# A helical minibinder against a bacterial M23 metallopeptidase

## The starting design and how it sits

The starting design is a 94-residue minibinder that lays three helices against a bacterial metallopeptidase of the M23 family. All structures here are computed rather than measured, so read every effect on binding as a prediction.

Target sequence: MVPDICPKAASRLLLVLYVLVGALGCEGHSNSPTQPAALGNCGVYPDWQNSAYILPYPVGGSYRVSQANCTDYSHSGLLSYAFDFEMPIGTSVAAARSGVVVHVIEEFLDGDDEWYHSNLVRIGHGDGSYALYAHLTRNGALVEIGQSVVAGEIIALSGNTGYTLDLPHLHFQVAPCSFYENCGTLPVTFRNTAPNPQGLLYGLYYTAYAD

Starting binder sequence: MIDYSKVEFPVDDPEGAELFKEIMTALSQVLEKFKAQGVSLDQTGFFLMYVHNEAVEELQEVFAANGVTDYDEDELKEFLKNNISDAYEDVFGR

Folding the sequences together gives this model.
């Protein structure tokens, strides 16, 4: 039996937080992370050439990734595998994968920086995963709940709603469950752009090519 | 860093109060690291939503285990949201 001893009666949340700080308070797990930004210790990324996903914007679009993963706090396995794409307000957003629209919020104004005031579209996929397209502009959903979409279909307009610190961008992530409740995010690659076997990299522009 | 020993916990459960303080102390240290490493505001924001959800759930489990049922759930959720927001502003507002 592998004892669940680390730490004794310890909160799962505290364990995540201690891993992120780089301090394990448990014997047998007291080894410090060897490097603050240990590359390649993220989860296993799917083969980018056969990825289920294309970039979440129309062919010809090229946007800078202002957030990537695996270079930050991926050692916990619970932090976001999300990508932020710098975009002017009103930029066309495309479905990264075929699915059905399950959630739409579009009432908040650009510049509303309350972290619960993000406009979004969420799309469910056939394998039980869900994609989130967040920070959309007011009335920026071009689809409605129950609508089937295909990869590449324009579904929304980007914005600057919610916790963006007034930096317009598209937030994109995939989760293994329909609600953002402790299920975290999945590592994602994209088949219609430059090679990304470890996901998209911070600071680089990625152009959407025809699939 | 905010001194959480001085923050009044809204539920009469000493074990819950202690867990809250430990969570917030650790969270503040994580936020310092996020700032130092340039973690995006979006990732930070969605991480804080994750922390809020997990903290609510785990505190309610502690309360249930201790037989504490006489508390306002919405007050607890708002208390945690406000403290998490304060921790963020303490780190990133400097």
């Amino acid at each position: 039996m592998v004892p669940d001893i680390c730490p004794k009666a310890a909160s799962r949340l505290l364990l995540v937080l201690y891993v992120l700080v780089g301090a394990l308070g448990c014997e047998g797990h007291s080894n410090s992370p060897t490097q603050p930004a240990a590359l390649g210790n993220c989860g296993v990324y799917p083969d980018w050439q056969n990825s289920a996903y294309i970039l979440p914007y129309p062919v010809g679009g090229s946007y800078r990734v202002s957030q990537a993963n695996c270079t930050d706090y991926s050692h916990s396995g619970l932090l976001s595998y999300a990508f932020d794409f710098e975009m002017p307000i009103g930029t066309s957003v495309a479905a990264a994968r075929s699915g059905v629209v399950v959630h739409v919020i579009e009432e908040f104004l650009d510049g509303d920086d309350e972290w619960y005031h993000s406009n979004l579209v969420r799309i469910g996929h056939g394998d039980g995963s869900y994609a989130l397209y967040a920070h959309l502009t007011r009335n920026g959903a071009l689809v409605e709940i129950g609508q089937s979409v295909v990869a590449g279909e324009i579904i929304a307009l980007s914005g600057n709603t919610g916790y963006t610190l007034d930096l317009p961008h598209l937030h994109f992530q995939v989760a293994p469950c329909s609600f953002y409740e402790n299920c975290g995010t999945l590592p994602v690659t994209f088949r219609n752009t430059a090679p990304n076997p470890q996901g998209l990299l911070y600071g680089l522009y990625y152009t959407a090519y025809a699939d | 860093m905010i001194d959480y020993s001085k923050v009044e916990f809204p539920v009469d459960d000493p074990e819950g109060a202690e867990l809250f303080k430990e969570i917030m102390t650790a969270l503040s240290q994580v936020l310092e690291k996020f700032k130092a490493q340039g973690v995006s505001l979006d990732q930070t924001g969605f991480f804080l939503m994750y922390v809020h959800n997990e903290a609510v759930e785990e505190l309610q489990e502690v309360f249930a285990a201790n037989g504490v049922t006489d508390y306002d759930e919405d007050e607890l959720k708002e208390f945690l949201k406000n403290n998490i927001s304060d921790a963020y502003e303490d780190v990133f507002g400097r």

Binder helix 1 lies along a hydrophobic target helix bearing Leu13, Leu14, Leu17 and Val21. Binder helix 2 runs from a cluster of target histidines (His135, His169 and His171) to the start of that target helix, at Ser11 and Arg12. Helix 3 joins helix 2 against an aromatic patch formed by the target's Trp115, Tyr116 and Tyr163.

Each mutant is made by editing the running best, initially this design, and is compared with it.

## The aromatic patch and the target helix

Upon changing serine 85 to proline and tyrosine 88 to histidine, the complex is predicted to form about as readily. The pose shifts, and both positions give up their hydrogen bonds, to the target's Trp115 and Tyr163 respectively. These helix 3 bonds appear dispensable in the starting design, which remains the running best.

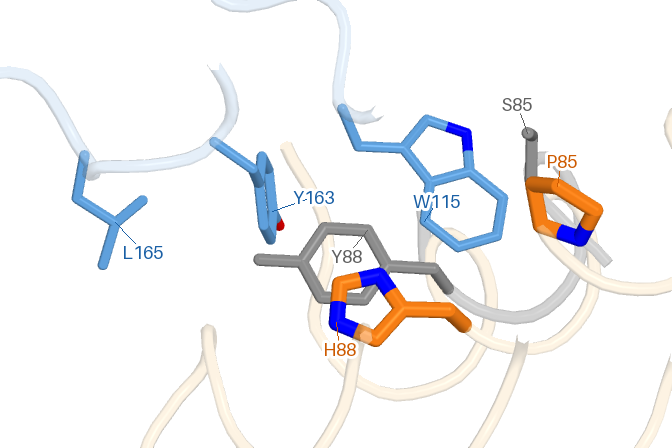
Serine 85 to proline and tyrosine 88 to histidine near the target's Trp115 and Tyr163, with old side chains gray, new ones orange and target residues blue. In every panel, a dashed line is a polar contact in that particular model; a bond that most other predictions lack is treated as absent in the text.

As a variant of the running best, leucine 41 to glutamate is an equally effective predicted binder. The leucine rests against the target's Thr164 and Leu165, whereas the glutamate hydrogen-bonds to Tyr163. Next door, binder Asp42 loses its bond to the target's His169, perhaps offsetting the gain. The edit is not kept.

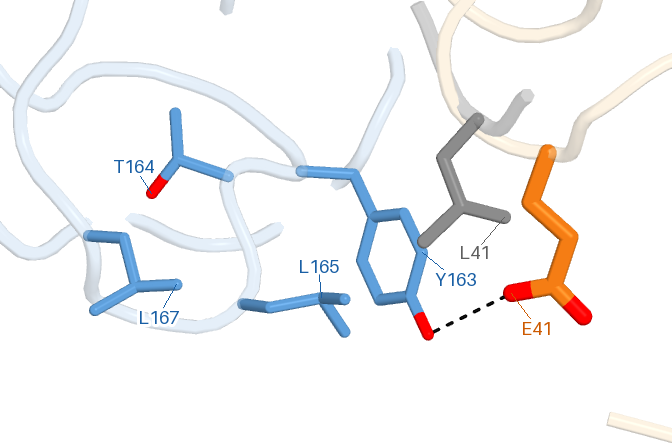
Leucine 41 to glutamate beside the target's Tyr163, Thr164 and Leu165.

The mutant with leucine 27 to phenylalanine and alanine 55 to threonine is expected to bind about equally. The ring only grazes the target's Leu17, which the leucine meets more fully, and position 55 stays at the fringe of target Leu13. The extra bulk finds no new surface, and neither edit is retained.

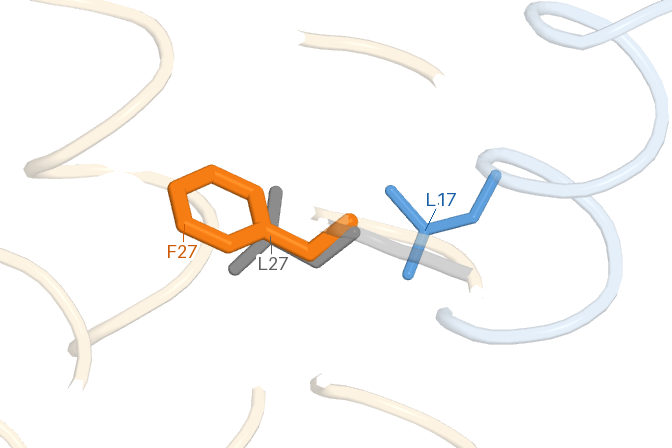
Leucine 27 to phenylalanine near the target's Leu17.

With glutamate 22 to arginine, leucine 41 to glutamate and methionine 49 to glutamine, the modeled complex forms about as readily. Position 22 still touches the target's Leu14, Glu41 bonds to its Tyr163, and Gln49 trades contact with its Trp115 for a bond to its Tyr116 backbone. However, the pose shifts and binder Asp42 loses its bond to target His135. Gains and losses may cancel, and the starting design stands.

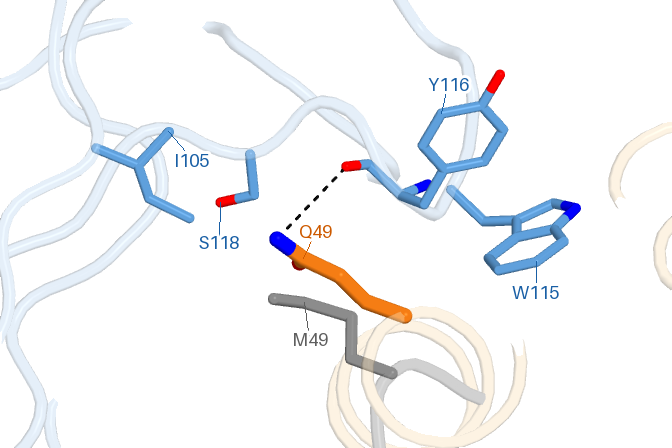
Methionine 49 to glutamine among the target's Trp115, Tyr116 and Ser118.

## Helix 2 at the histidine cluster and Trp115

The variant combining aspartate 42 to glutamate, glycine 45 to phenylalanine and phenylalanine 46 to leucine is a stronger predicted binder. In a shifted pose, Glu42 hydrogen-bonds to the target's His171 as well as His135 and His169, though it too lies near the like-charged Asp84. Phe45 nestles against the target's Trp115 and Tyr163, which glycine scarcely reaches. Leu46 keeps contact with target His171 and exchanges Leu132 for Ala134. Binder Gln43 also gains a bond to target Gln173. This comparison cannot divide the credit, and all three edits enter the running best.

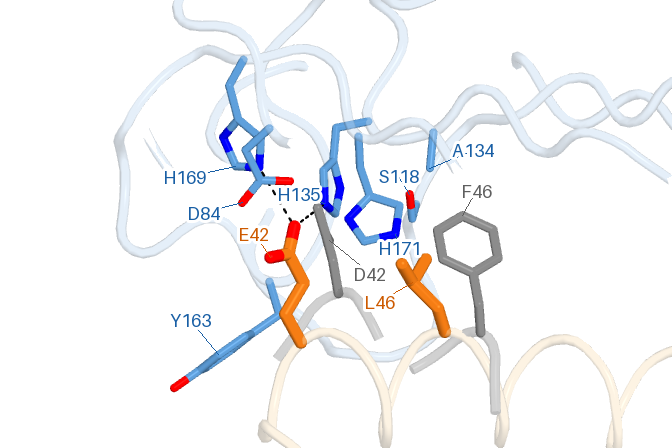
Aspartate 42 to glutamate and phenylalanine 46 to leucine near the target's Asp84, Ala134, His135, His169 and His171.

The mutant with glutamine 37 to arginine and glutamate 42 to aspartate is predicted to bind worse. Position 37 only brushes the target's His75 either way, and aspartate preserves the histidine bonds. Binder Gln43 loses its bond to target Gln173, which may matter, but the edited residues' own contacts do not explain the decline. Both edits are dropped.

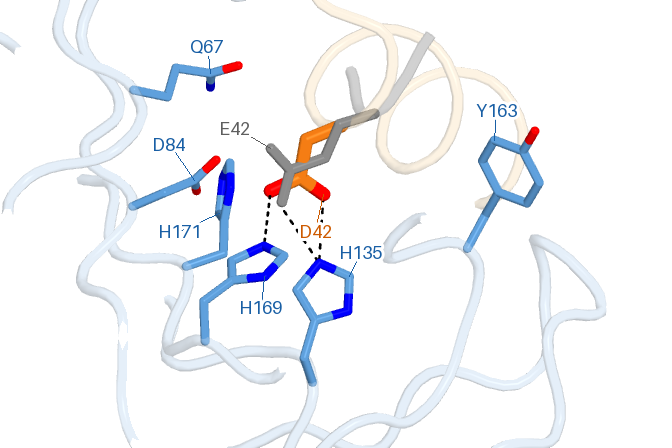
Glutamate 42 to aspartate facing the target's His135, His169 and His171.

Upon changing methionine 49 to glutamine alone, the complex is predicted to form more readily. Methionine offers only nonpolar contact with the target's Trp115, Tyr116 and Ser118. The amide bonds to the backbone of Tyr116 and Ser118 and to the serine hydroxyl, which likely suits this loop's exposed polar groups. Part of a neutral combination earlier, the edit is now carried forward.

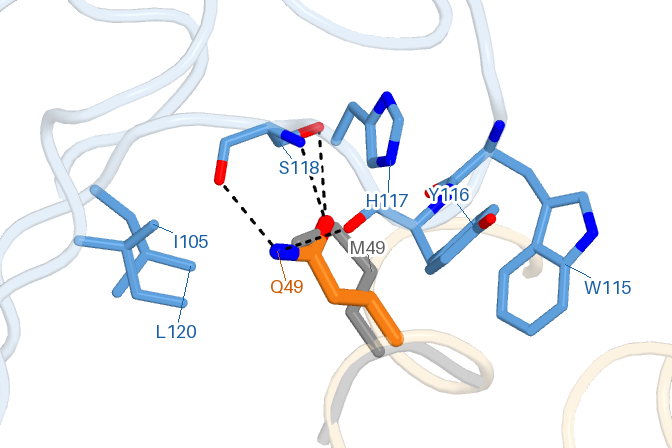
Methionine 49 to glutamine against the target's Tyr116, His117 and Ser118.

As a variant of the running best, phenylalanine 45 to glycine is a far weaker predicted binder. Removing the ring leaves position 45 almost out of reach of the target's Trp115 and Tyr163, and binder Phe34 and Val39 lose touch with target Leu79. This single reversal isolates Phe45 as a major contributor, presumably because it fills the space by the two aromatic residues. The phenylalanine stays.

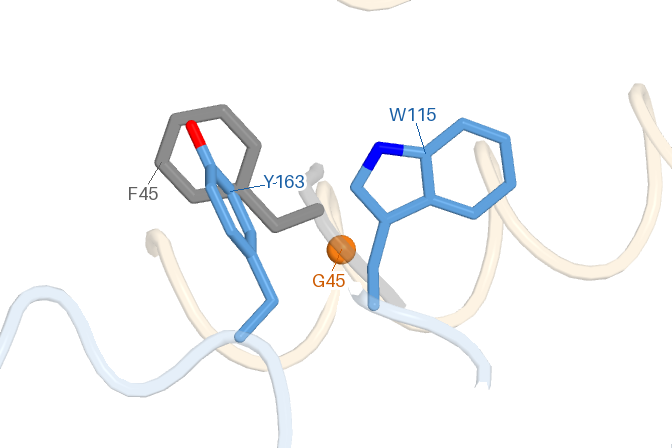
Phenylalanine 45 to glycine beside the target's Trp115 and Tyr163.

The mutant with leucine 41 to glutamate and asparagine 53 to aspartate is expected to bind better. Leu41 now simply leans on the target's Tyr163, and glutamate adds a hydrogen bond to it. Position 53 remains peripheral, near target Ile105. The new bond is a plausible cause, but Glu41 brought no gain in the starting design, and Asp53 is never tested alone. Both edits join the running best.

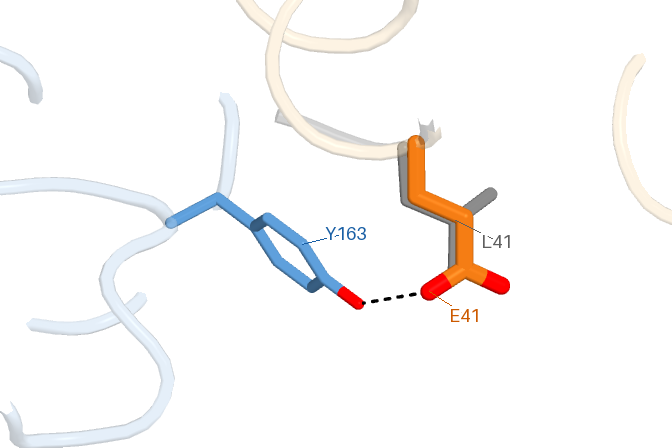
Leucine 41 to glutamate next to the target's Tyr163.

## Both ends of helix 2, from Arg12 to the histidines

Upon changing glutamate 58 to arginine, the modeled complex forms less readily. Glu58 bonds to the target's Ser11 and the backbone of Arg12 and Leu13, and makes a salt bridge with Arg12. Arginine keeps none of these, and binder Glu61 also loses its bridge to Arg12. A carboxylate probably suits the free backbone NH groups and positive charge at the start of the target helix. Glu58 is retained.

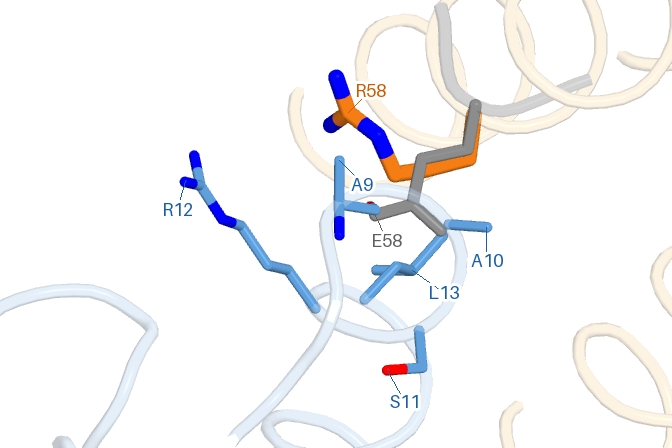
Glutamate 58 to arginine near the target's Ser11, Arg12 and Leu13.

The variant with glutamate 42 to isoleucine, glutamate 61 to glutamine and lysine 81 to histidine is a far weaker predicted binder. Ile42 abandons the histidine bonds and touches the target's Tyr163 instead. Gln61 and binder Glu58 no longer bridge to target Arg12, while His81 gains a bond to target Glu114. With polar contacts lost at both ends of helix 2, no single edit can be blamed, and none is kept.

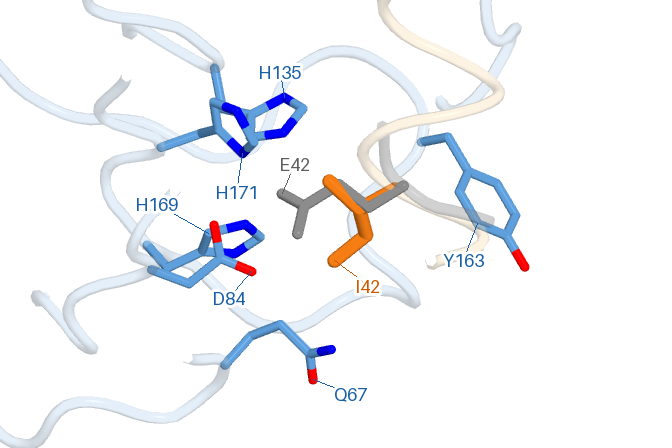
Glutamate 42 to isoleucine near the target's His135, Tyr163, His169 and His171.

The mutant with glutamine 43 to methionine and phenylalanine 45 to valine is predicted to bind far worse. Methionine loses the glutamine's bonds to the target's Gln173 and Leu79 backbone. Valine touches target Trp115 and Tyr116 but misses Tyr163. As with glycine, a smaller residue at 45 seems a poor substitute, though the lost bonds may also contribute. The running best is unchanged.

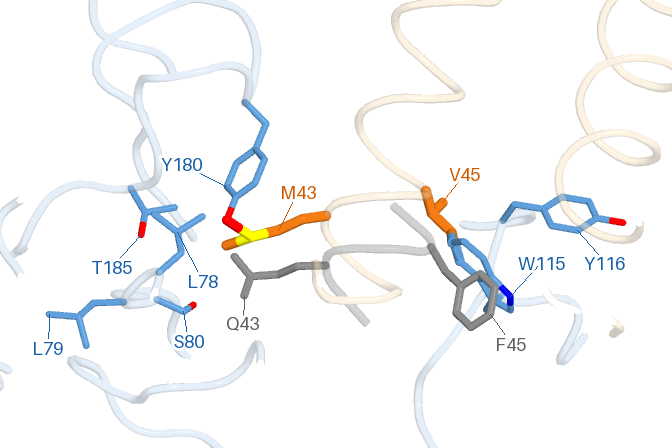
Glutamine 43 to methionine and phenylalanine 45 to valine near the target's Leu79, Ser80, Trp115 and Tyr116.

Upon changing glutamine 37 to asparagine and glutamate 42 to phenylalanine, the complex is predicted to form far less readily. The shorter Asn37 leaves the target's Ser76. Phe42 lies against the target's Leu132, Ala134 and His171 without hydrogen bonds, and the pose shifts. Together with the isoleucine mutant, this suggests that nonpolar contact cannot replace a carboxylate here, although both carry other edits. This pair is discarded.

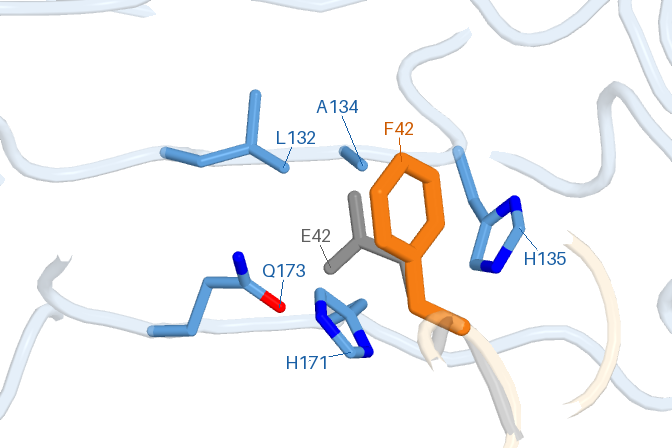
Glutamate 42 to phenylalanine near the target's Leu132, Ala134 and His171, with the old binder laid onto the new pose.

The variant with leucine 27 to phenylalanine, glutamate 57 to aspartate and glutamate 58 to phenylalanine is a far weaker predicted binder. Phe27 still meets the target's Leu17, and position 57 gives up only a glancing contact with its Arg12. Phe58 merely touches target Ser11, and the salt bridges from binder positions 58 and 61 disappear. Losing Glu58 is the likeliest cause, given the arginine result. These edits are set aside.

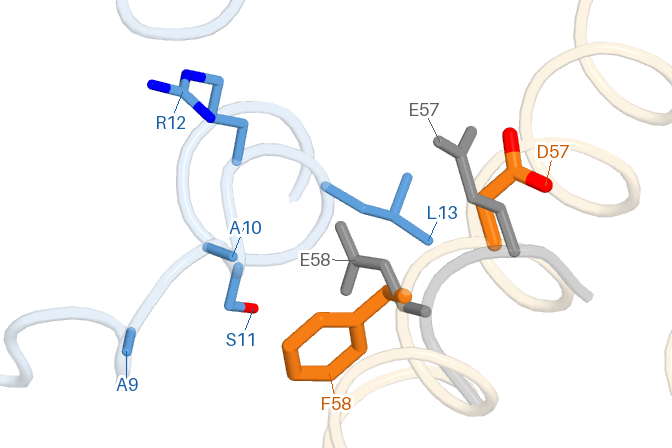
Glutamate 57 to aspartate and glutamate 58 to phenylalanine near the target's Ser11, Arg12 and Leu13.

## Around Trp115 and along the target helix

The isoleucine 84 to valine mutant is expected to bind about equally. Both branched side chains rest on the target's Trp115, so the extra carbon appears to add little. The running best keeps isoleucine.

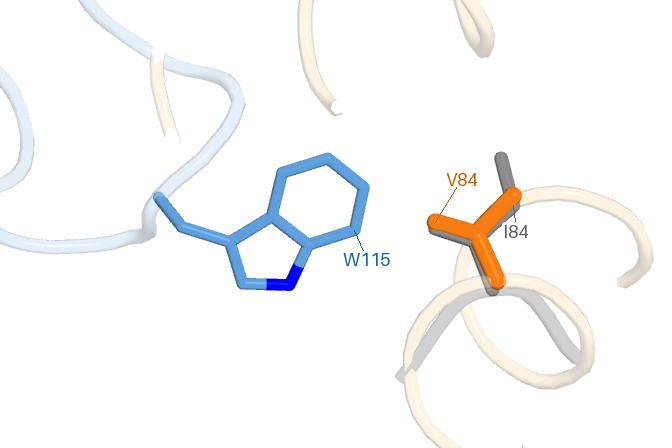
Isoleucine 84 to valine against the target's Trp115.

Upon changing glutamate 22 to glutamine, the modeled complex forms about as readily. Either residue touches the target's Leu14, as arginine does, suggesting that charge matters little here. The edit is not adopted.

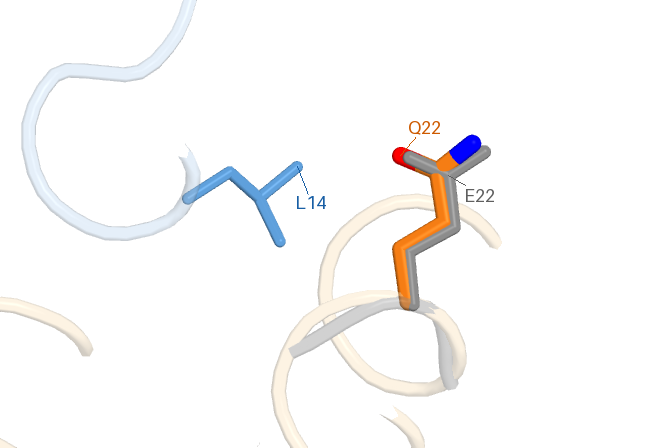
Glutamate 22 to glutamine beside the target's Leu14.

The variant with glutamate 42 to aspartate, glutamate 54 to alanine and lysine 81 to alanine is an equally effective predicted binder. Asp42 maintains the histidine bonds, Ala54 still meets the target's Leu13, and Ala81 keeps target Tyr116 while losing Trp115. Aspartate can thus be tolerated at 42, which cautions against blaming it alone for the earlier decline alongside Arg37. The running best stands.

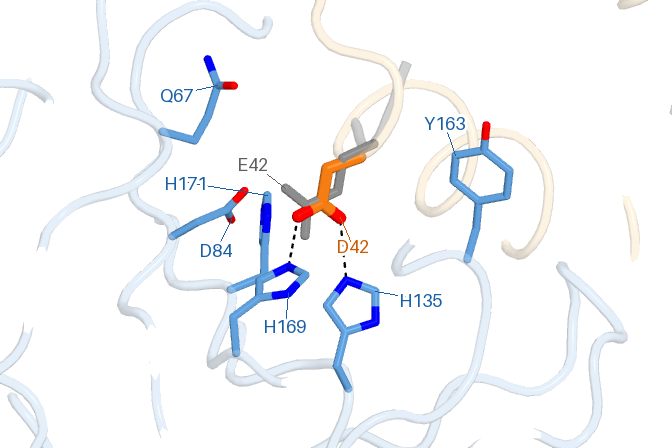
Glutamate 42 to aspartate near the target's Asp84, His135, His169 and His171.

The phenylalanine 47 to methionine mutant is predicted to bind worse. The ring lies against the target's Leu17 and Leu20, whereas methionine makes no lasting contact. A broad, rigid side chain apparently fits these leucines better than a flexible one, so Phe47 remains.

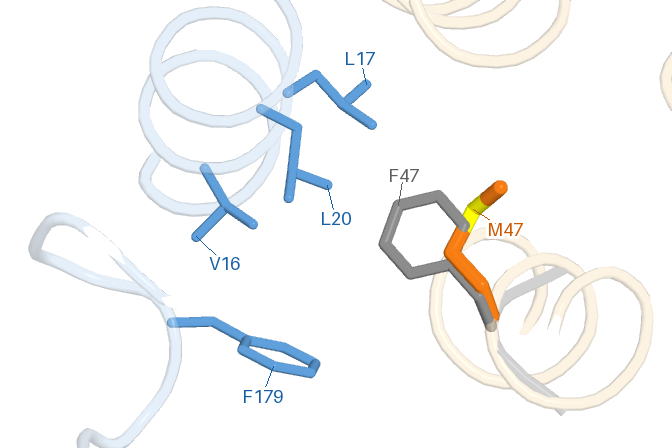
Phenylalanine 47 to methionine near the target's Leu17 and Leu20.

## What this target wants from a binder

The best design overall carries Glu41, Glu42, Phe45, Leu46, Gln49 and Asp53 in place of the starting residues. It is predicted to bind far better than the starting design, and its interface is modeled with confidence.

Final binder sequence: MIDYSKVEFPVDDPEGAELFKEIMTALSQVLEKFKAQGVSEEQTFLFLQYVHDEAVEELQEVFAANGVTDYDEDELKEFLKNNISDAYEDVFGR

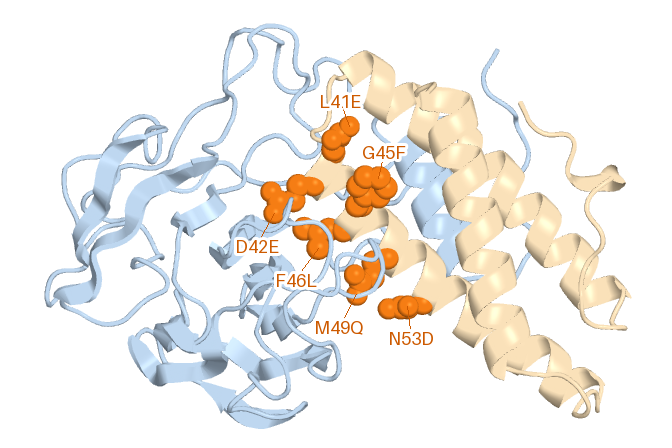
The whole final complex, with the target pale blue, the binder pale orange and side chains that differ from the start as orange spheres.

The predictions favor an interface carried by binder helix 2, with helix 1 covering the target's hydrophobic helix. Single edits support phenylalanine at 45 against the target's Trp115 and Tyr163, phenylalanine at 47 against its Leu17 and Leu20, glutamine at 49 for its Tyr116 to Ser118 loop, and glutamate at 58 for the start of its helix.

Combined edits point, less directly, to a carboxylate at 42 for the target histidines, despite the target's nearby Asp84. They also suggest glutamine at 43 for target Gln173 and glutamate at 41 for target Tyr163. Binder positions 22, 54 and 84 tolerate the substitutions tried.

The predictions disfavor shrinking the ring at 45, replacing the ring at 47 with a flexible chain, placing nonpolar side chains at 42, and putting a positive or aromatic residue at 58.